# An antibody Fv against a Pseudomonas DUF1652 protein

A phenylalanine ended the target sequence, and in the starting model its ring sat between the antibody's heavy and light variable domains. The target was a DUF1652 domain-containing protein from Pseudomonas, contacted along its tail, the preceding helix and a nearby loop. No binder here was made or tested; all structures and binding effects were computed.

Target: MPTRFEAARTLIESSFTPFDCKCTLERDSFSVRIYDATDDMTHLVVTGIPLFKLDTPSGAQQVVDEIRAELAMTRLSSAGALSSF

Starting Fv: VH: QVQLQESGPGLVKPSETLSLTCAVSGYSITNFLKLGWIRQPPGKGLEWIGSIYDLLLPIYNPSLKSRVTISVDTSKNQFSLKLSSVTAADTAVYYCAGIGIGDVGLQNWGQGTLVTVSS VL: QSVLTQPPSVSAAPGQKVTISCSGSSSDSEGLLVSWYQQLPGTAPKLLIYDNSNRPSGIPDRFSGSKSGTSATLGITGLQTGDEADYYCGTVDSNLNGVFGGGTKLEIK

Predicted complex (target, then binder):
Amino acid sequence: MPTRFEAARTLIESSFTPFDCKCTLERDSFSVRIYDATDDMTHLVVTGIPLFKLDTPSGAQQVVDEIRAELAMTRLSSAGALSSF
Amino acid sequence: QVQLQESGPGLVKPSETLSLTCAVSGYSITNFLKLGWIRQPPGKGLEWIGSIYDLLLPIYNPSLKSRVTISVDTSKNQFSLKLSSVTAADTAVYYCAGIGIGDVGLQNWGQGTLVTVSS
Amino acid sequence: QSVLTQPPSVSAAPGQKVTISCSGSSSDSEGLLVSWYQQLPGTAPKLLIYDNSNRPSGIPDRFSGSKSGTSATLGITGLQTGDEADYYCGTVDSNLNGVFGGGTKLEIK
């Protein structure tokens, strides 16, 4: 049977199309890398996500939503677009 | 040159769904950081309706809440607005807009389309 | 919910300078960056200033922006009759909501 992390990894890694996404398991945390596989450019790395965040039924989706918001803020900042509509 | 163009019915009946499409030409929609819909009632100010970030994260004006859906169709290079349960208060010029990757001068607006809600 | 307050109108003569204020309603707006838009009659808004003080390519340097605390200012010098328009400030709040001010009508007399 898949572990709770493996089920959450499947959801997380499929939630960022057209970007590529890779999760890496640590001891009691994990990291998520959002990147473009065609040129290996990293857009965001979120480290130190506690595994206990996956203990609720909606935990993986909540992690996805938080990472999507952080990705938006990071890319807007890099483009000088933080103030536009 | 990048162009955005709104299209859809100019007249919508009360309680029905307002549906607009924004066609993007000269630029791949996948290269936008942010796509959005803004409206302006005649003689009034701009009101942000909602945006979608990175084609992934829709954020909607809380005052419009569950009435708004923004969708993207990358195969057609288009994105859309649906606003349900319209009233006369939804009569406005509707603009689509986008912010591309790179130079901030890549903020592009459509010319706007008037949608009238009337029985 | 963030609110941006602008004066309803300002006026000045050709060749003069005008400023348009944009005030945030809460201390949370102190850290937010402000943009400015020009809307000529019958046209879509056009970006004039982004991230408080930066001009996109093609915007002349007689348009300037600044921000102090929760208040931002658009400055326009060397006023021309073609500057008669509505001007909006805008921001994106910490919840990623877009916010526009109420708009300021600039009259050139």

Numbering runs sequentially along each chain. H: and L: mark the binder's heavy and light chains, and target residues carry no prefix. Each candidate was compared with the parent sequence, the best design at that point, and replacements were carried forward only where stated.

## The heavy chain against the helix

H:Leu56Tyr replaced a CDR-H2 leucine that lay against Phe16, Phe19 and Arg68, with a backbone hydrogen bond to Arg68. Bearing this replacement, the binder was predicted to bind far less strongly. No reliable pose emerged, though the site may have been too tight for a tyrosine ring.

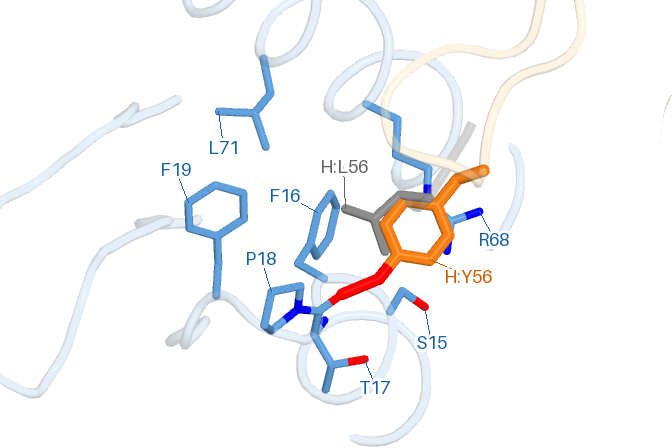
H:Leu56Tyr, with the old side chain gray, the new one orange and target residues, including Phe16, Phe19 and Arg68, blue. These views use one predicted model apiece and draw its polar contacts as dashes; the text counts only contacts that most of the models share.

H:Leu33Gln changed a CDR-H1 leucine resting on Arg75. When it was introduced into the parent sequence, predicted binding was greatly weakened. The complex could not be modelled with confidence. A polar amide was perhaps a poor partner for the hydrocarbon stem of the arginine.

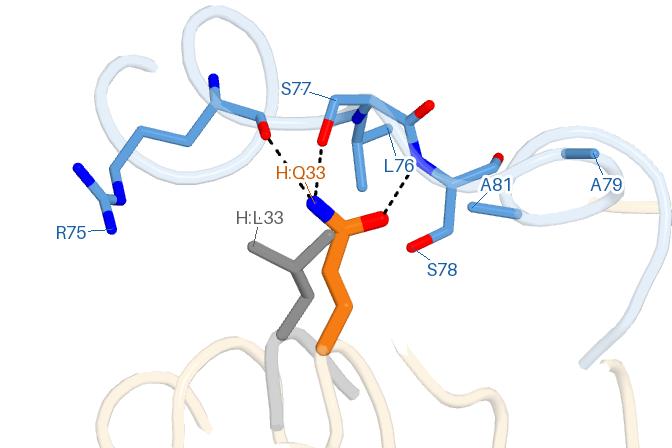
H:Leu33Gln beside Arg75, Leu76 and Ala79.

## The cleft around the tail and its rim

L:Val92Asn exchanged a CDR-L3 valine that touched Ser83, Ser84 and Phe85. Introducing it brought no real shift in predicted binding. The asparagine hydrogen-bonded to the backbone of Leu82 and Ser84, while H:Gln107 lost Phe85 and L:Asp51 lost its bond to Leu82. Gains and losses may have cancelled.

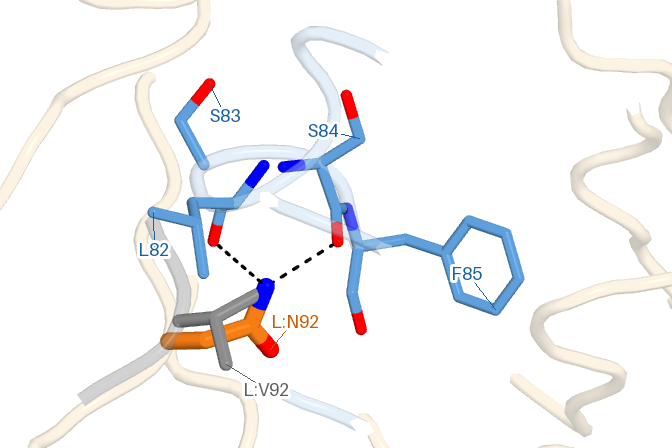
L:Val92Asn with the target tail from Leu82 to Phe85.

L:Leu33Ile altered a CDR-L1 contact with Leu82 and Ser83. Against the parent sequence, computed binding came out equivalent. Isoleucine kept only Leu82, and L:Asp51 gave up some hydrogen bonds to Leu82 and Ser83, apparently at little net cost.

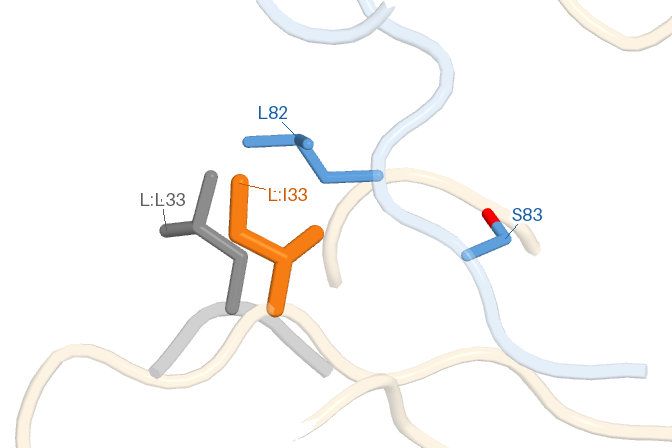
L:Leu33Ile next to Leu82 and Ser83.

H:Gln107Met replaced a CDR-H3 glutamine that hydrogen-bonded to Ser84 and leaned on Phe85. It yielded a binder expected to grip the target about as firmly as the parent sequence. Methionine lay against Ala81 and Ser84, while Phe85 traded packing with H:Lys34 and H:Ile38 for H:Trp48 and L:Tyr37. The glutamine's hydrogen bond seemed dispensable.

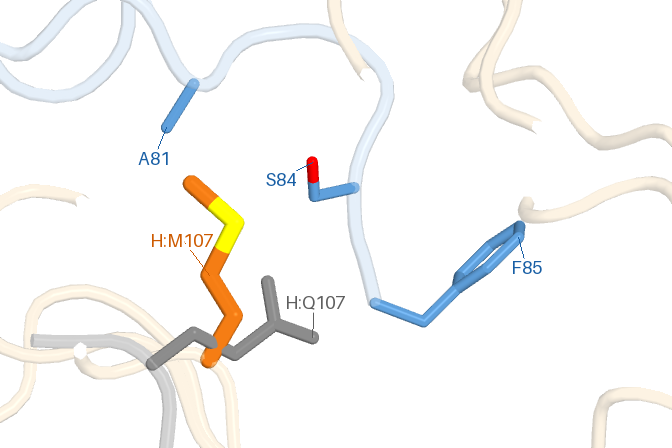
H:Gln107Met with Ala81, Ser84 and Phe85.

H:Ile101Trp + L:Val34Ile enlarged two residues that only grazed Arg75 and Ser83, respectively. The prediction classed this candidate as affinity-reducing. Tryptophan reached Ala79, and the new isoleucine still just brushed Ser83. These contacts did not explain the decline, and neither replacement was tried alone.

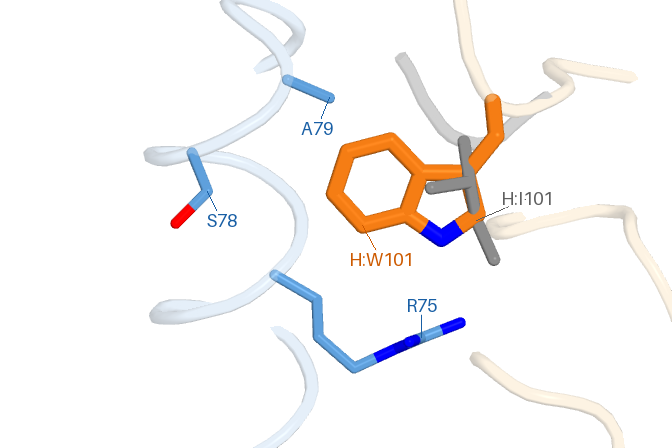
H:Ile101Trp near Arg75, Ser78 and Ala79.

H:Leu33Ala shortened the leucine on Arg75. With this replacement, the binder was predicted to bind much less strongly. Alanine still touched Arg75, but H:Tyr53 lost Ala72 and H:Leu56 lost Arg68, while H:Ser28 and H:Thr30 found Asp36. The leucine's nonpolar bulk probably helped seat the heavy chain on the helix.

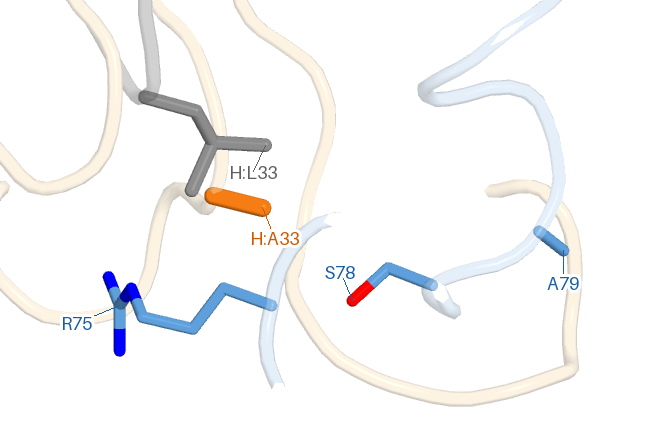
H:Leu33Ala with Arg75, Ser78 and Ala79.

H:Gln107Ile put a branched hydrocarbon in place of the glutamine contacting Ser84 and Phe85. When it entered the parent sequence, predicted binding improved, and it was carried forward. Isoleucine rested on Ser84 without a hydrogen bond, and L:Val92 lost Ser84 and Phe85. The contacts alone did not explain the gain. Since methionine had been neutral, a compact, less flexible shape may have mattered more than hydrophobicity alone.

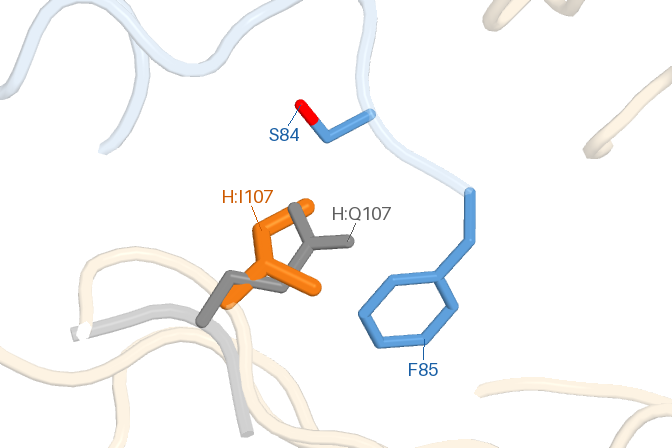
H:Gln107Ile beside Ser84 and Phe85.

## The flanks of the site

L:Leu33Ile was tried again in the new parent sequence, where the leucine touched only Leu82. Introducing it produced no appreciable change in modelled binding. Isoleucine contacted Ser83 instead, suggesting that this position accepted either isomer.

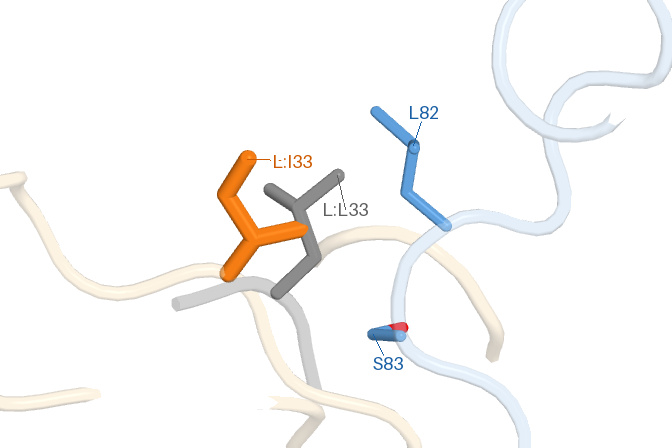
L:Leu33Ile alongside Leu82 and Ser83.

H:Leu106Ile changed a CDR-H3 residue with no lasting target contact. Relative to the parent sequence, predicted binding was equivalent. Isoleucine made no stable contact either, which probably explained the indifference.

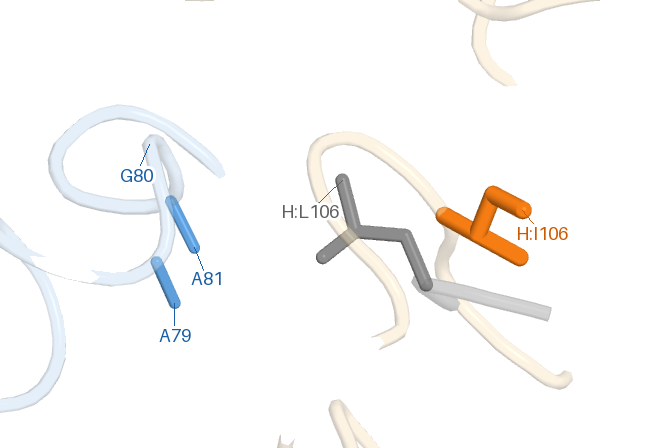
H:Leu106Ile with Ala79, Gly80 and Ala81.

H:Leu33Trp + H:Leu56Ile changed both the leucine now on Arg75 and Leu76 and the one on Phe16, Phe19 and Arg68. The pair yielded a binder expected to grip far less firmly, with no trustworthy pose. Added bulk at the first position or altered branching at the second could have spoiled the fit.

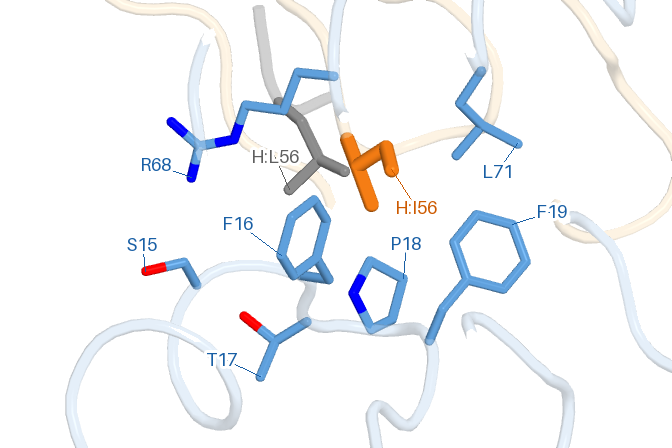
H:Leu56Ile among Phe16, Phe19, Arg68 and Leu71.

## CDR-H3 and the light chain along the tail

H:Ile99Val + L:Tyr50Ala trimmed a CDR-H3 isoleucine touching Leu76, Ala81, Ser84 and Phe85, and a framework tyrosine lying on Gly80. The candidate was computed to be strongly affinity-enhancing and became the parent sequence. Valine kept Leu76 and Phe85, while alanine only skimmed the tail. Ser84 gained packing against L:Ser35 and L:Tyr37, and Phe85 exchanged L:Phe100 for H:Trp109. Removing bulk may have let the tail settle better between the domains, although neither replacement could be credited separately.

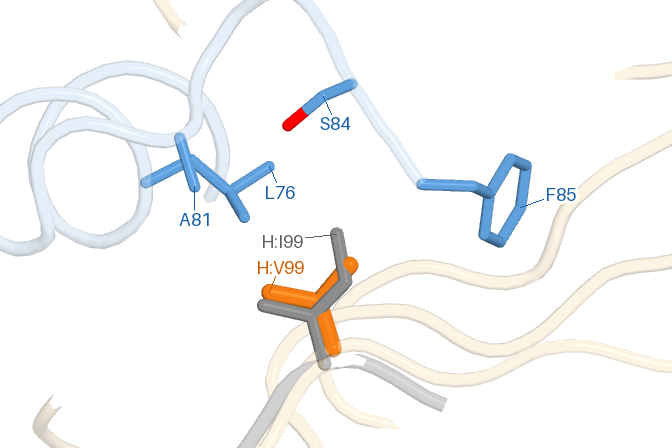
H:Ile99Val with Leu76, Ala81, Ser84 and Phe85.

L:Asp51Asn neutralized a CDR-L2 aspartate that lay along Gly80 to Leu82 and hydrogen-bonded to Ala81, Leu82 and Ser83, largely through their backbone. Bearing it, the binder was predicted to bind less strongly. Asparagine bonded to Gly80, Leu82 and Ser83 but not Ala81. Ser84 lost its packing against L:Ser35 and L:Tyr37, and L:Asn54 lost its bond to Gly80. A carboxylate, accepting hydrogen bonds at both oxygens, likely suited this run of backbone NH groups better.

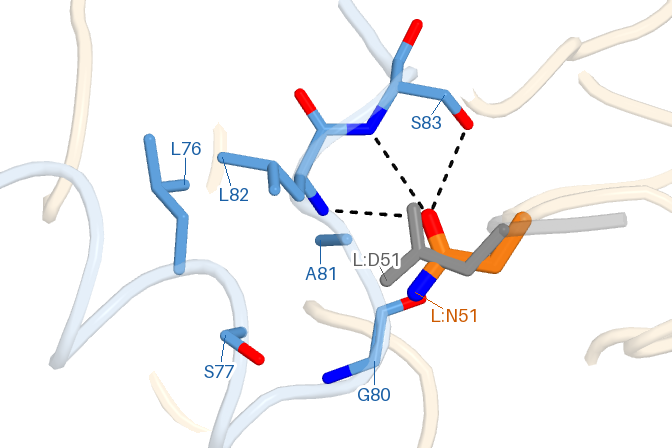
L:Asp51Asn with the target stretch from Gly80 to Ser83.

## CDR-H2 and the base of CDR-H3

H:Leu56Ser put a small polar residue where leucine met Phe16, Phe19 and Arg68. When it was placed in the parent sequence, computed binding weakened sharply. Serine retained Arg68, including the backbone hydrogen bond, but lost both phenylalanines, and H:Asp54 no longer packed against Arg75. Together with the tyrosine result, this suggested a need for a nonpolar side chain of leucine's size.

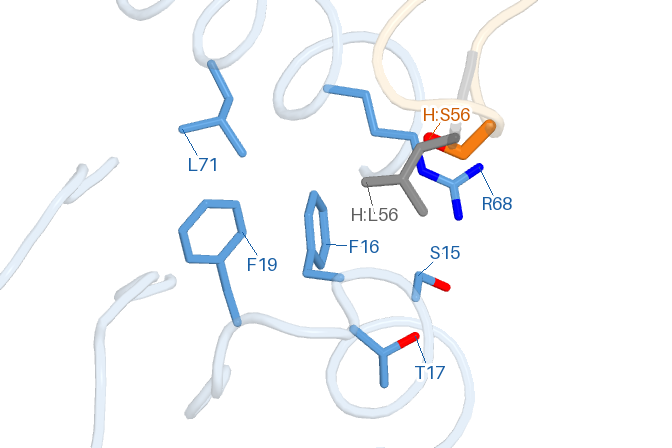
H:Leu56Ser near Phe16, Phe19 and Arg68.

H:Gly98Asp + L:Ala50Ser changed a glycine at the fringe of Phe85 and the alanine skimming Gly80, Ala81, Ser83 and Ser84. Introducing both brought a steep decline in predicted binding. Aspartate found no stable target partner, while serine hydrogen-bonded to the Gly80 backbone. Phe85 left H:Trp109 and met L:Val92, and Ser84 lost L:Ser35 and L:Tyr37. A charge beside the Phe85 pocket may have been costly, but the serine could also have contributed.

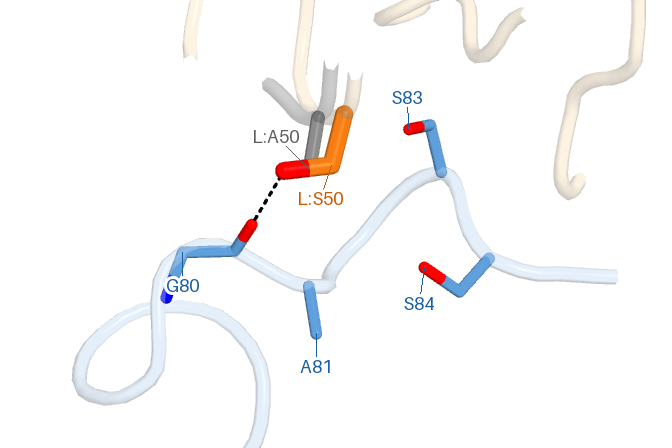
L:Ala50Ser with Gly80, Ala81, Ser83 and Ser84.

H:Asp54Glu + L:Leu96Phe lengthened the aspartate salt-bridged to Arg75 and enlarged the leucine on Ala69 and Met73. The resulting binder was expected to grip much less firmly. Glutamate kept the salt bridge but packed against Ala72, and phenylalanine held only Met73. H:Leu56 lost Phe19 and its hydrogen bond to Arg68. Either larger residue might have shifted the helix out of position.

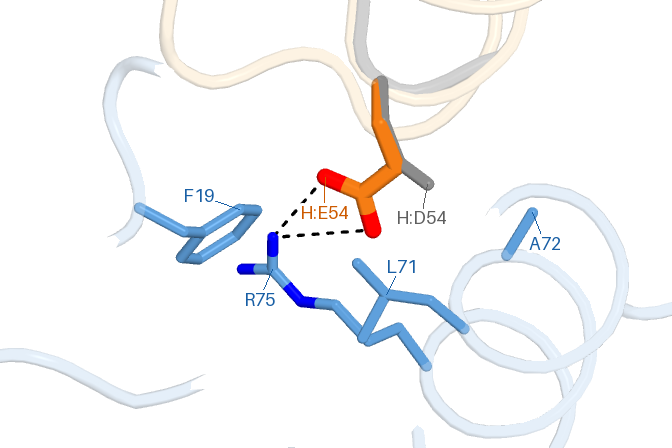
H:Asp54Glu with Phe19, Leu71, Ala72 and Arg75.

H:Leu57Asn + H:Gly98Ser replaced the leucine on Arg68 and Ala69 and the glycine near Phe85. The prediction classed the pair as strongly affinity-reducing. Asparagine kept only Arg68, serine scarcely reached Phe85, and Ser84 lost packing with L:Ser35, L:Tyr37 and L:Leu47. Reduced nonpolar cover on the helix, or crowding where glycine had left room, could have been responsible.

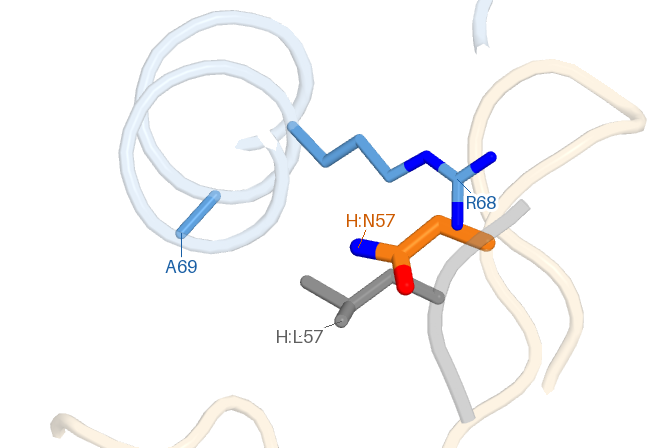
H:Leu57Asn beside Arg68 and Ala69.

## The whole interface

The best design carried H:Ile99Val + H:Gln107Ile + L:Tyr50Ala. It was predicted to bind far better than the starting Fv, with a confidently modelled interface.

Final Fv: VH: QVQLQESGPGLVKPSETLSLTCAVSGYSITNFLKLGWIRQPPGKGLEWIGSIYDLLLPIYNPSLKSRVTISVDTSKNQFSLKLSSVTAADTAVYYCAGVGIGDVGLINWGQGTLVTVSS VL: QSVLTQPPSVSAAPGQKVTISCSGSSSDSEGLLVSWYQQLPGTAPKLLIADNSNRPSGIPDRFSGSKSGTSATLGITGLQTGDEADYYCGTVDSNLNGVFGGGTKLEIK

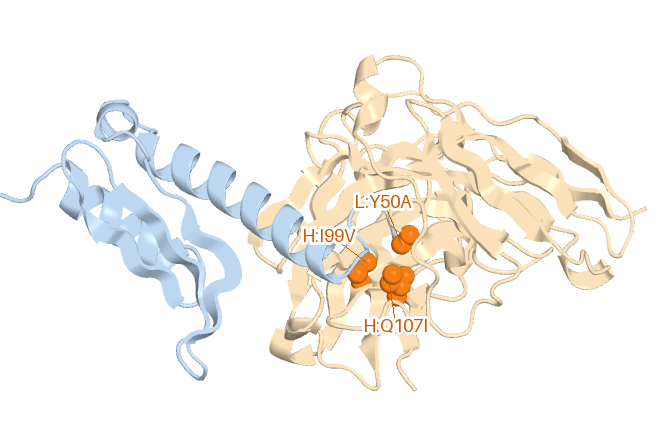
The final complex, with the target pale blue, the binder pale orange and side chains that differ from the start as orange spheres.

On the helix, the predictions favored leucine at H:33 against Arg75 and Leu76, and leucine at H:56 against Phe16, Phe19 and Arg68. They also supported keeping the short salt-bridging H:Asp54 and the nonpolar H:Leu57 and L:Leu96, although these were changed only in paired replacements.

Along the tail, they favored the carboxylate of L:Asp51 for the target backbone and a largely nonpolar pocket for Phe85, whose final lining included H:Ile38, H:Ala97, H:Val99, H:Ile107 and H:Trp109. Isoleucine did best at H:107, and the smaller H:Val99 and L:Ala50 were favored as a pair. L:33, L:92 and H:106 tolerated the replacements tried.

The predictions argued against polar, smaller or aromatic substitutes for H:Leu33 and H:Leu56, and against neutralizing L:Asp51. Less certainly, they disfavored adding a side chain at H:Gly98 or extra bulk at the rim. New hydrogen bonds accompanied several neutral or weaker candidates, so close fit appeared to be the better guide to predicted binding.